# Minibinder variants against a MarR family regulator

The target was a MarR family transcriptional regulator from Actinomycetes.

Target sequence: MHPDIRTRRVYDPPEPSDGTRVLADRVWPRGLTKEAAALDVWCKEAAPSTELRRWYGHAPERRAEFARRYEAELAEPERRQALDRLRELAREGRLTLLTATKDLDLSHVGVLAEALRDGGTGGKPRSRR

Starting binder: SRVQRQRAEFLRDLKAYLKALEGGKDKMLINTVKRNIKYLEDPKLTEDEYKSLLGRYKMIKREVKAAQ

Folding the sequences together gives this model.
Amino acid sequence: MHPDIRTRRVYDPPEPSDGTRVLADRVWPRGLTKEAAALDVWCKEAAPSTELRRWYGHAPERRAEFARRYEAELAEPERRQALDRLRELAREGRLTLLTATKDLDLSHVGVLAEALRDGGTGGKPRSRR
Amino acid sequence: SRVQRQRAEFLRDLKAYLKALEGGKDKMLINTVKRNIKYLEDPKLTEDEYKSLLGRYKMIKREVKAAQ
Repeated sequence: MHPDIRTRRVYDPPEPSDGTRVLADRVWPRGLTKEAAALDVWCKEAAPSTELRRWYGHAPERRAEFARRYEAELAEPERRQALDRLRELAREGRLTLLTATKDLDLSHVGVLAEALRDGGTGGKPRSRR
Repeated sequence: SRVQRQRAEFLRDLKAYLKALEGGKDKMLINTVKRNIKYLEDPKLTEDEYKSLLGRYKMIKREVKAAQ
């Protein structure tokens, strides 16, 4: 079964049809209360490193290289647990990845969504305690 | 209907979970539970929107169980 993963701006009004709402930014969105954000999860561990984000600056000519470097960051062992958690949530229902970035086409959440859809970290299901 | 009865059961469970969680440390889980109660109480909630909430209910049930 293919996961239903959506991307939206965190500043857009929350909707019940968003499913599980995950903020994938490292820094809290400016001017937004926790109530208005209506997050289920804040997953900073899935966001690009500060260094990579600063280098990228959402420059369209850097988008392809950004995607490659961000995919490499997502493969790092310290990111694995966070990605596995997001994949579990996506298996259970729609997952909406949120970002404060104005232009979703240039944002990291598209790359993250594809990484989650590619599924298989090769890991076995783990018991929950 | 069956959907209406299931929805009422979820709402009842979420309210019980909220009682068990209030005053605790997991503010994000508490806020998630409160928000889902509001959605389920909204008479404008469509069946498709309700189906989108089922994943959250499974997540909430799992997280509440882990806290015991």

Every structure and binding effect described here was computed rather than measured.

## 1. Gly55His

I'd call Gly55His a loser for predicted binding. Gly55, on binder helix 3, had only grazed the target's Glu92, and with histidine the binder could not be placed reliably. There may have been too little room for a ring.

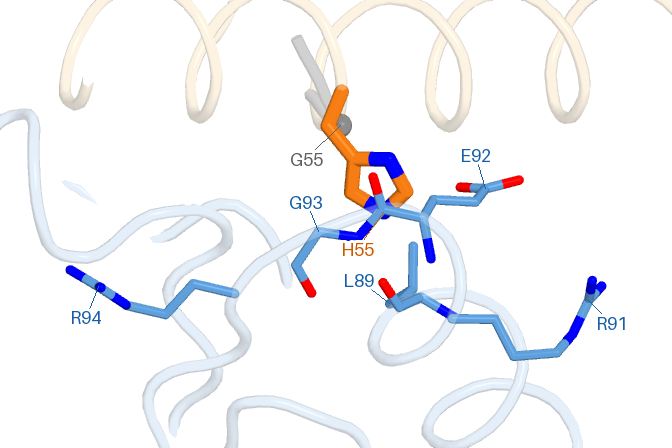
Gly55His overlaid on the parent's pose, with the old residue gray, the new one orange, and target residues including Glu92 blue. Only one of the repeated predictions is pictured each time, with dashes for its possible hydrogen bonds; the discussion ignores those that don't recur across predictions.

## 2. Leu53Trp

What Leu53Trp did to predicted binding was reduce it sharply. Leu53, on binder helix 3, had rested against the target's Pro16, and the variant had no dependable pose. The indole was probably too bulky for that contact.

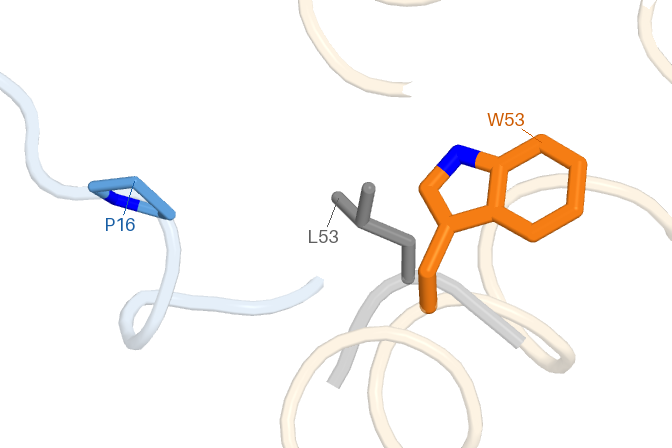
Leu53Trp beside target Pro16.

## 3. Ser52Thr

With Ser52Thr included, the binder was predicted to outbind the parent sequence by far, and the change was kept. Both side chains, on helix 3, lay against the target's Ser17. Binder Met28 gained contact with target Leu39, and binder Tyr39 with target Glu15, while hydrogen bonds to the target backbone and a salt bridge to its Glu88 disappeared. Threonine's extra methyl may have improved the fit, though these trades did not clearly explain so large a gain.

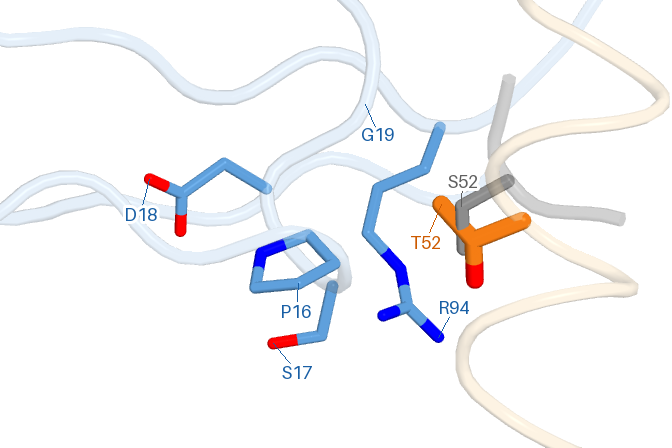
Ser52Thr with target Pro16, Ser17 and Arg94.

## 4. Met28His

Met28His left the modelled hold on the target much looser than that of the parent sequence. From binder helix 2, Met28 had nestled against target Leu39, Asp40 and Val41, whereas histidine gave no convincing complex. A rigid, polar ring presumably could not follow that surface as flexible methionine had.

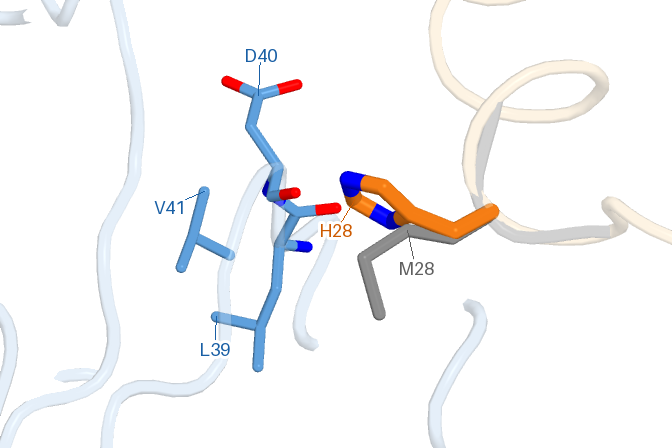
Met28His overlaid on the parent's pose, with target Leu39, Asp40 and Val41.

## 5. Leu53Asp

For the Leu53Asp variant, predicted binding deteriorated badly. No reliable arrangement emerged once leucine's contact with the target's Pro16 was removed. A carboxylate against that nonpolar ring would probably have shed water without gaining a partner.

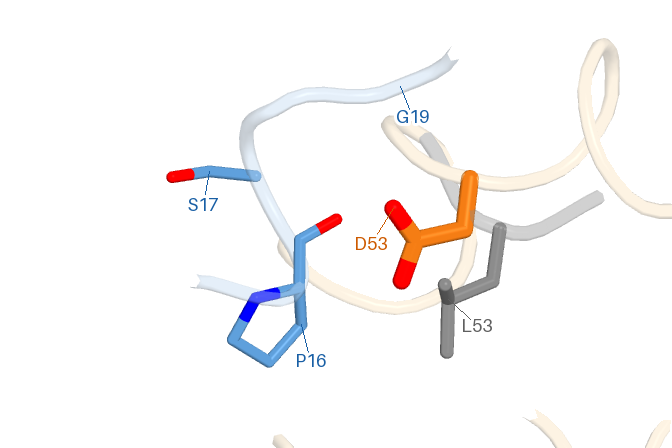
Leu53Asp overlaid on the parent's pose, near target Pro16, Ser17 and Gly19.

## 6. Leu53Val

So, Leu53Val versus the parent sequence: the variant was predicted to bind tighter, and it was carried forward with Thr52. Valine preserved the contact with target Pro16. Binder Asp48 gained a salt bridge to target Arg94, while binder Tyr39 let go of target Glu15. Given tryptophan and aspartate, I read this as a preference for a compact hydrophobic side chain.

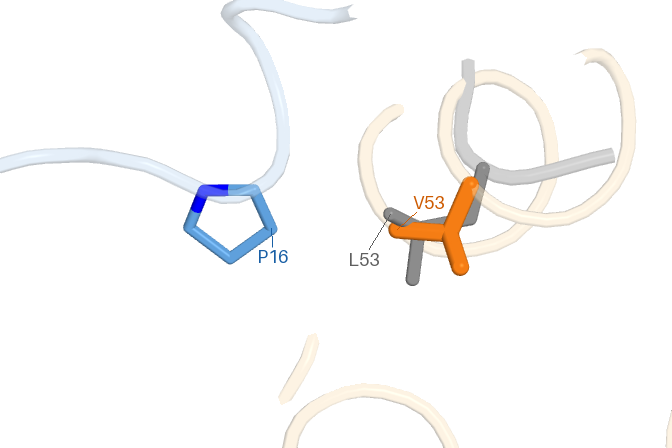
Leu53Val next to target Pro16.

## 7. Arg35Ile

I'd call Arg35Ile a heavy loser for predicted binding. Arg35, on binder helix 2, had leaned on the target's Ala38, hydrogen-bonded to its backbone and formed a salt bridge with target Asp40. Isoleucine could supply neither polar interaction, which probably explained why the binder found no settled position.

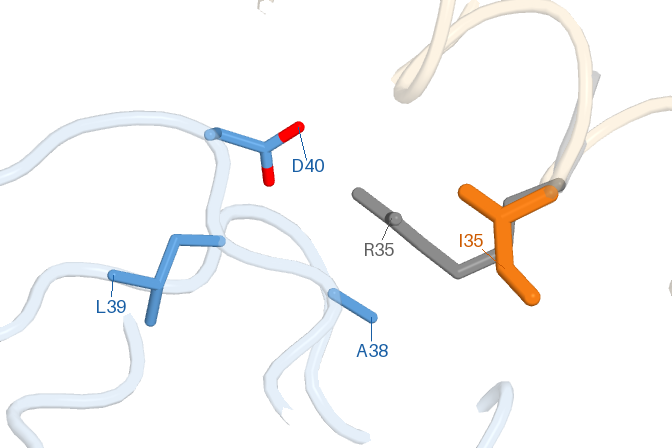
Arg35Ile with target Ala38, Leu39 and Asp40.

## 8. Glu49Ile and Gly55Tyr

What Glu49Ile and Gly55Tyr together did to computed binding was cut it severely. On binder helix 3, Glu49 had touched target Pro16 and Gly55 had brushed target Glu92; the variant's placement was uncertain. A ring at 55 may again have crowded the target, but the two effects could not be separated.

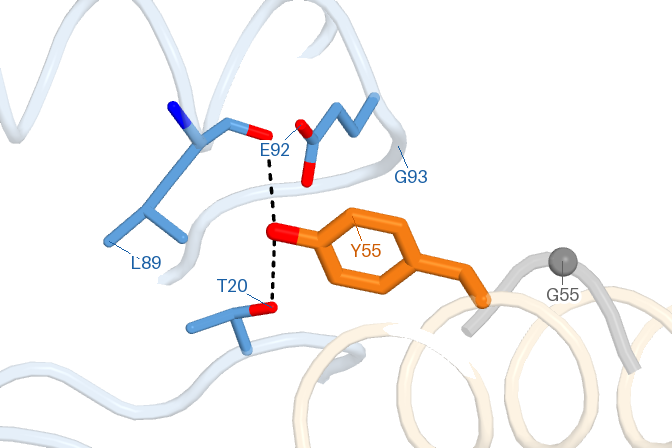
Gly55Tyr among target Thr20, Leu89, Glu92 and Gly93.

## 9. Thr52Lys

As long as Thr52Lys was included, the binder was expected to underperform the parent sequence. Lysine still met the target's Ser17, but put a positive charge near target Arg94, whose salt bridge with binder Asp48 was lost. Repulsion between like charges seemed the likeliest cause.

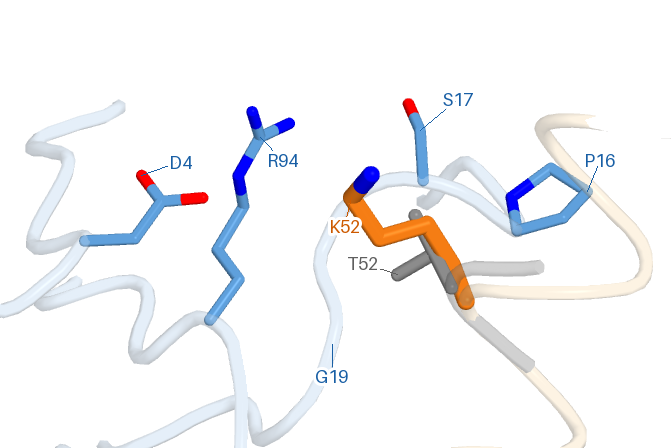
Thr52Lys near target Ser17 and Arg94.

## 10. Arg35Pro

Arg35Pro left the predicted grip on the target far looser. Proline had no means of replacing arginine's bonds to target Ala38 and Asp40, and no trustworthy pose appeared. Lacking a backbone amide hydrogen, it may also have disturbed binder helix 2.

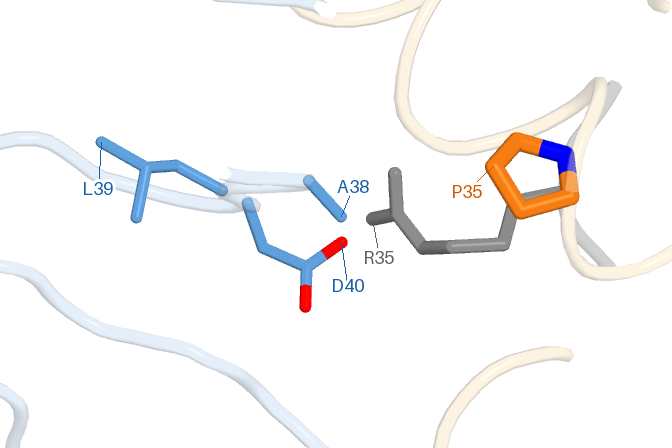
Arg35Pro overlaid on the parent's pose, beside target Ala38, Leu39 and Asp40.

## 11. Arg35Met

For the Arg35Met variant, modelled binding fell steeply. Methionine retained much of arginine's length and flexibility, yet the complex was poorly defined. That suggested target Ala38 and Asp40 needed the charged, hydrogen-bonding tip of the side chain.

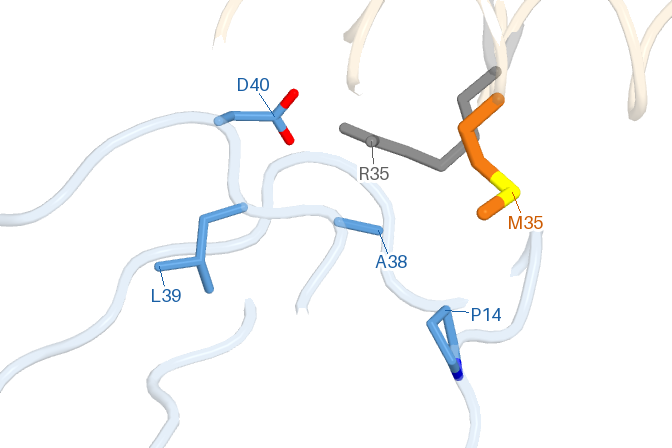
Arg35Met with target Pro14, Ala38, Leu39 and Asp40.

## 12. Asp48Gln and Arg56Pro

So, Asp48Gln with Arg56Pro versus the parent sequence: predicted binding was far weaker. Gln48 made no lasting contact where aspartate had paired with target Arg94. Binder Arg56 had lain over target Gly19 and Thr20, hydrogen-bonding to the latter and pairing with target Asp40; proline merely skimmed target Thr20 and Glu92. Binder Arg62 also switched its salt bridge from target Glu92 to Glu88. I suspected lost packing and a strained helix 3, although neither change was tested alone.

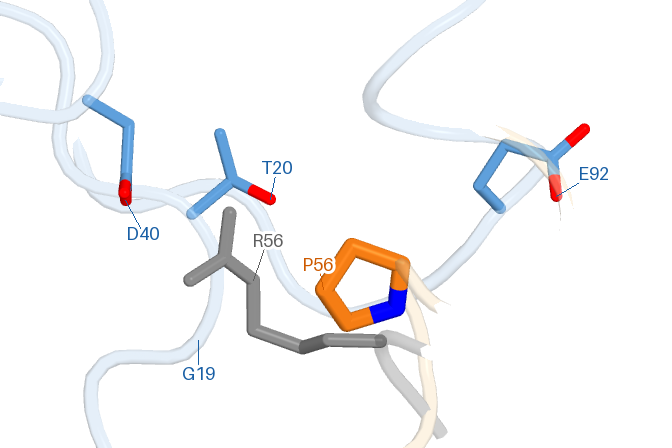
Arg56Pro with target Gly19, Thr20, Asp40 and Glu92.

## 13. Arg35Asp

I'd call Arg35Asp a loser by a wide margin in predicted binding. It put a negative charge where arginine had complemented the target's Asp40, and no credible docking resulted. Repulsion may have compounded the loss of arginine's polar contacts, a loss common to every replacement here.

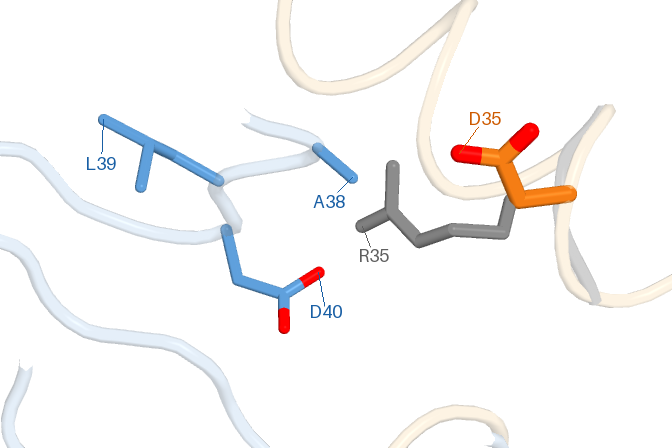
Arg35Asp overlaid on the parent's pose, with target Ala38, Leu39 and Asp40.

## 14. Thr52Tyr

What Thr52Tyr did to predicted binding was essentially nothing, so threonine stayed. Tyrosine kept the contact with target Ser17, lay against target Arg94 and hydrogen-bonded to it. Binder Asp48 lost its salt bridge to that arginine, while gains elsewhere included one between binder Glu63 and target Arg85. The position apparently had room for bulk, which pointed to charge as lysine's problem.

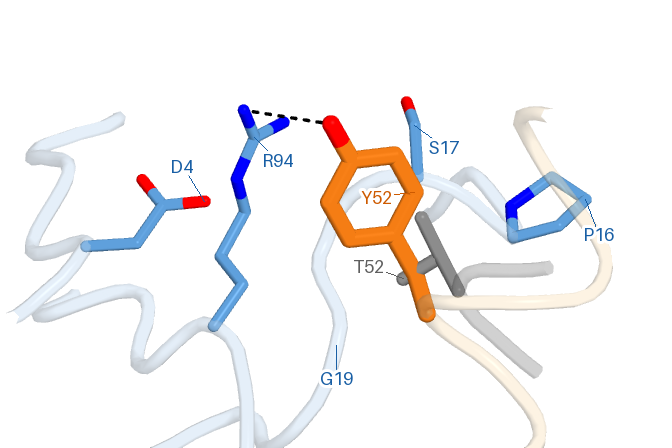
Thr52Tyr near target Ser17 and Arg94.

## 15. Glu49Arg and Arg56Pro

With Glu49Arg and Arg56Pro both included, the binder was predicted to fall far short of the parent sequence. The changes replaced side chains touching target Pro16, Gly19, Thr20 and Asp40, and left the pose unresolved. Proline within helix 3 was again a suspect, but Arg49 could have contributed.

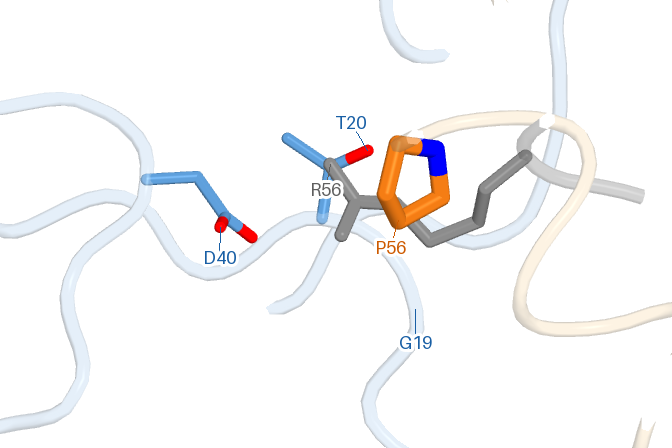
Arg56Pro beside target Gly19, Thr20 and Asp40.

## 16. Gly24Asn and Arg56Leu

Gly24Asn with Arg56Leu left the modelled hold much tighter, and both were kept. Binder position 24, in a loop, made no persistent target contact before or after. Leu56 still covered target Gly19 and Thr20, without arginine's hydrogen bond or salt bridge. Binder Thr52, Lys58 and Met59 gained packing against target Arg94, Glu92 and Asp40, respectively, while binder Asp48 lost its salt bridge. Helix-friendly leucine may have seated better, or asparagine may have helped the loop; neither could be credited alone.

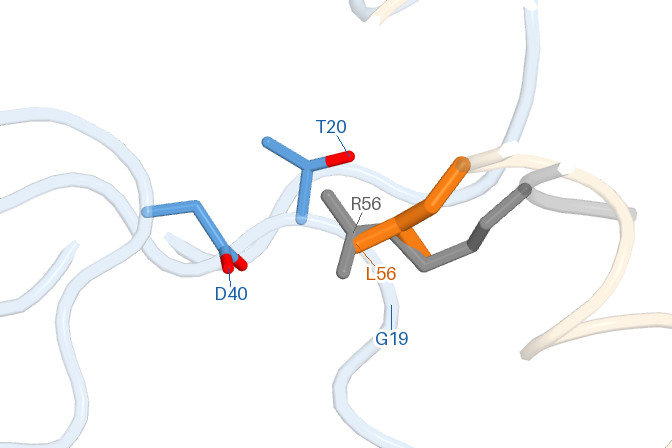
Arg56Leu with target Gly19, Thr20 and Asp40.

## What the predictions favored

The best design carried Gly24Asn, Ser52Thr, Leu53Val and Arg56Leu. Its interface was confidently modelled, and its predicted binding was far better than that of the starting binder.

Final binder: SRVQRQRAEFLRDLKAYLKALEGNKDKMLINTVKRNIKYLEDPKLTEDEYKTVLGLYKMIKREVKAAQ

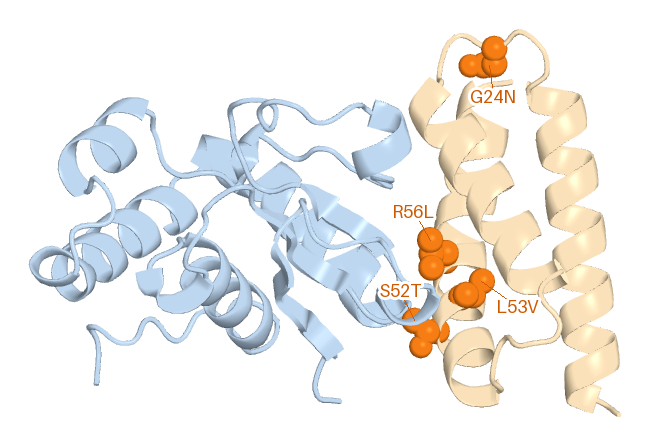
The final complex, with the target pale blue, the binder pale orange and side chains differing from the start as orange spheres.

On binder helix 2, the predictions favored arginine at 35 for the target's Asp40 and Ala38 backbone, and flexible, nonpolar methionine at 28. On helix 3, they favored compact valine at 53 against target Pro16, and uncharged threonine or tyrosine at 52 by target Ser17 and Arg94. Leucine at 56 suited target Gly19 and Thr20, at least with binder Asn24 present, so a salt bridge from 56 appeared dispensable.

The final model also had binder Thr32 hydrogen-bonded to target Asp40, binder Tyr39, Leu45 and Glu49 around target Pro16, and binder Arg62 and Glu63 paired with opposite charges on a target helix, though none was varied alone.

The predictions argued against replacing binder Arg35, against histidine at 28, bulk or negative charge at 53 and positive charge at 52, and, less conclusively, against rings at 55 and proline at 56.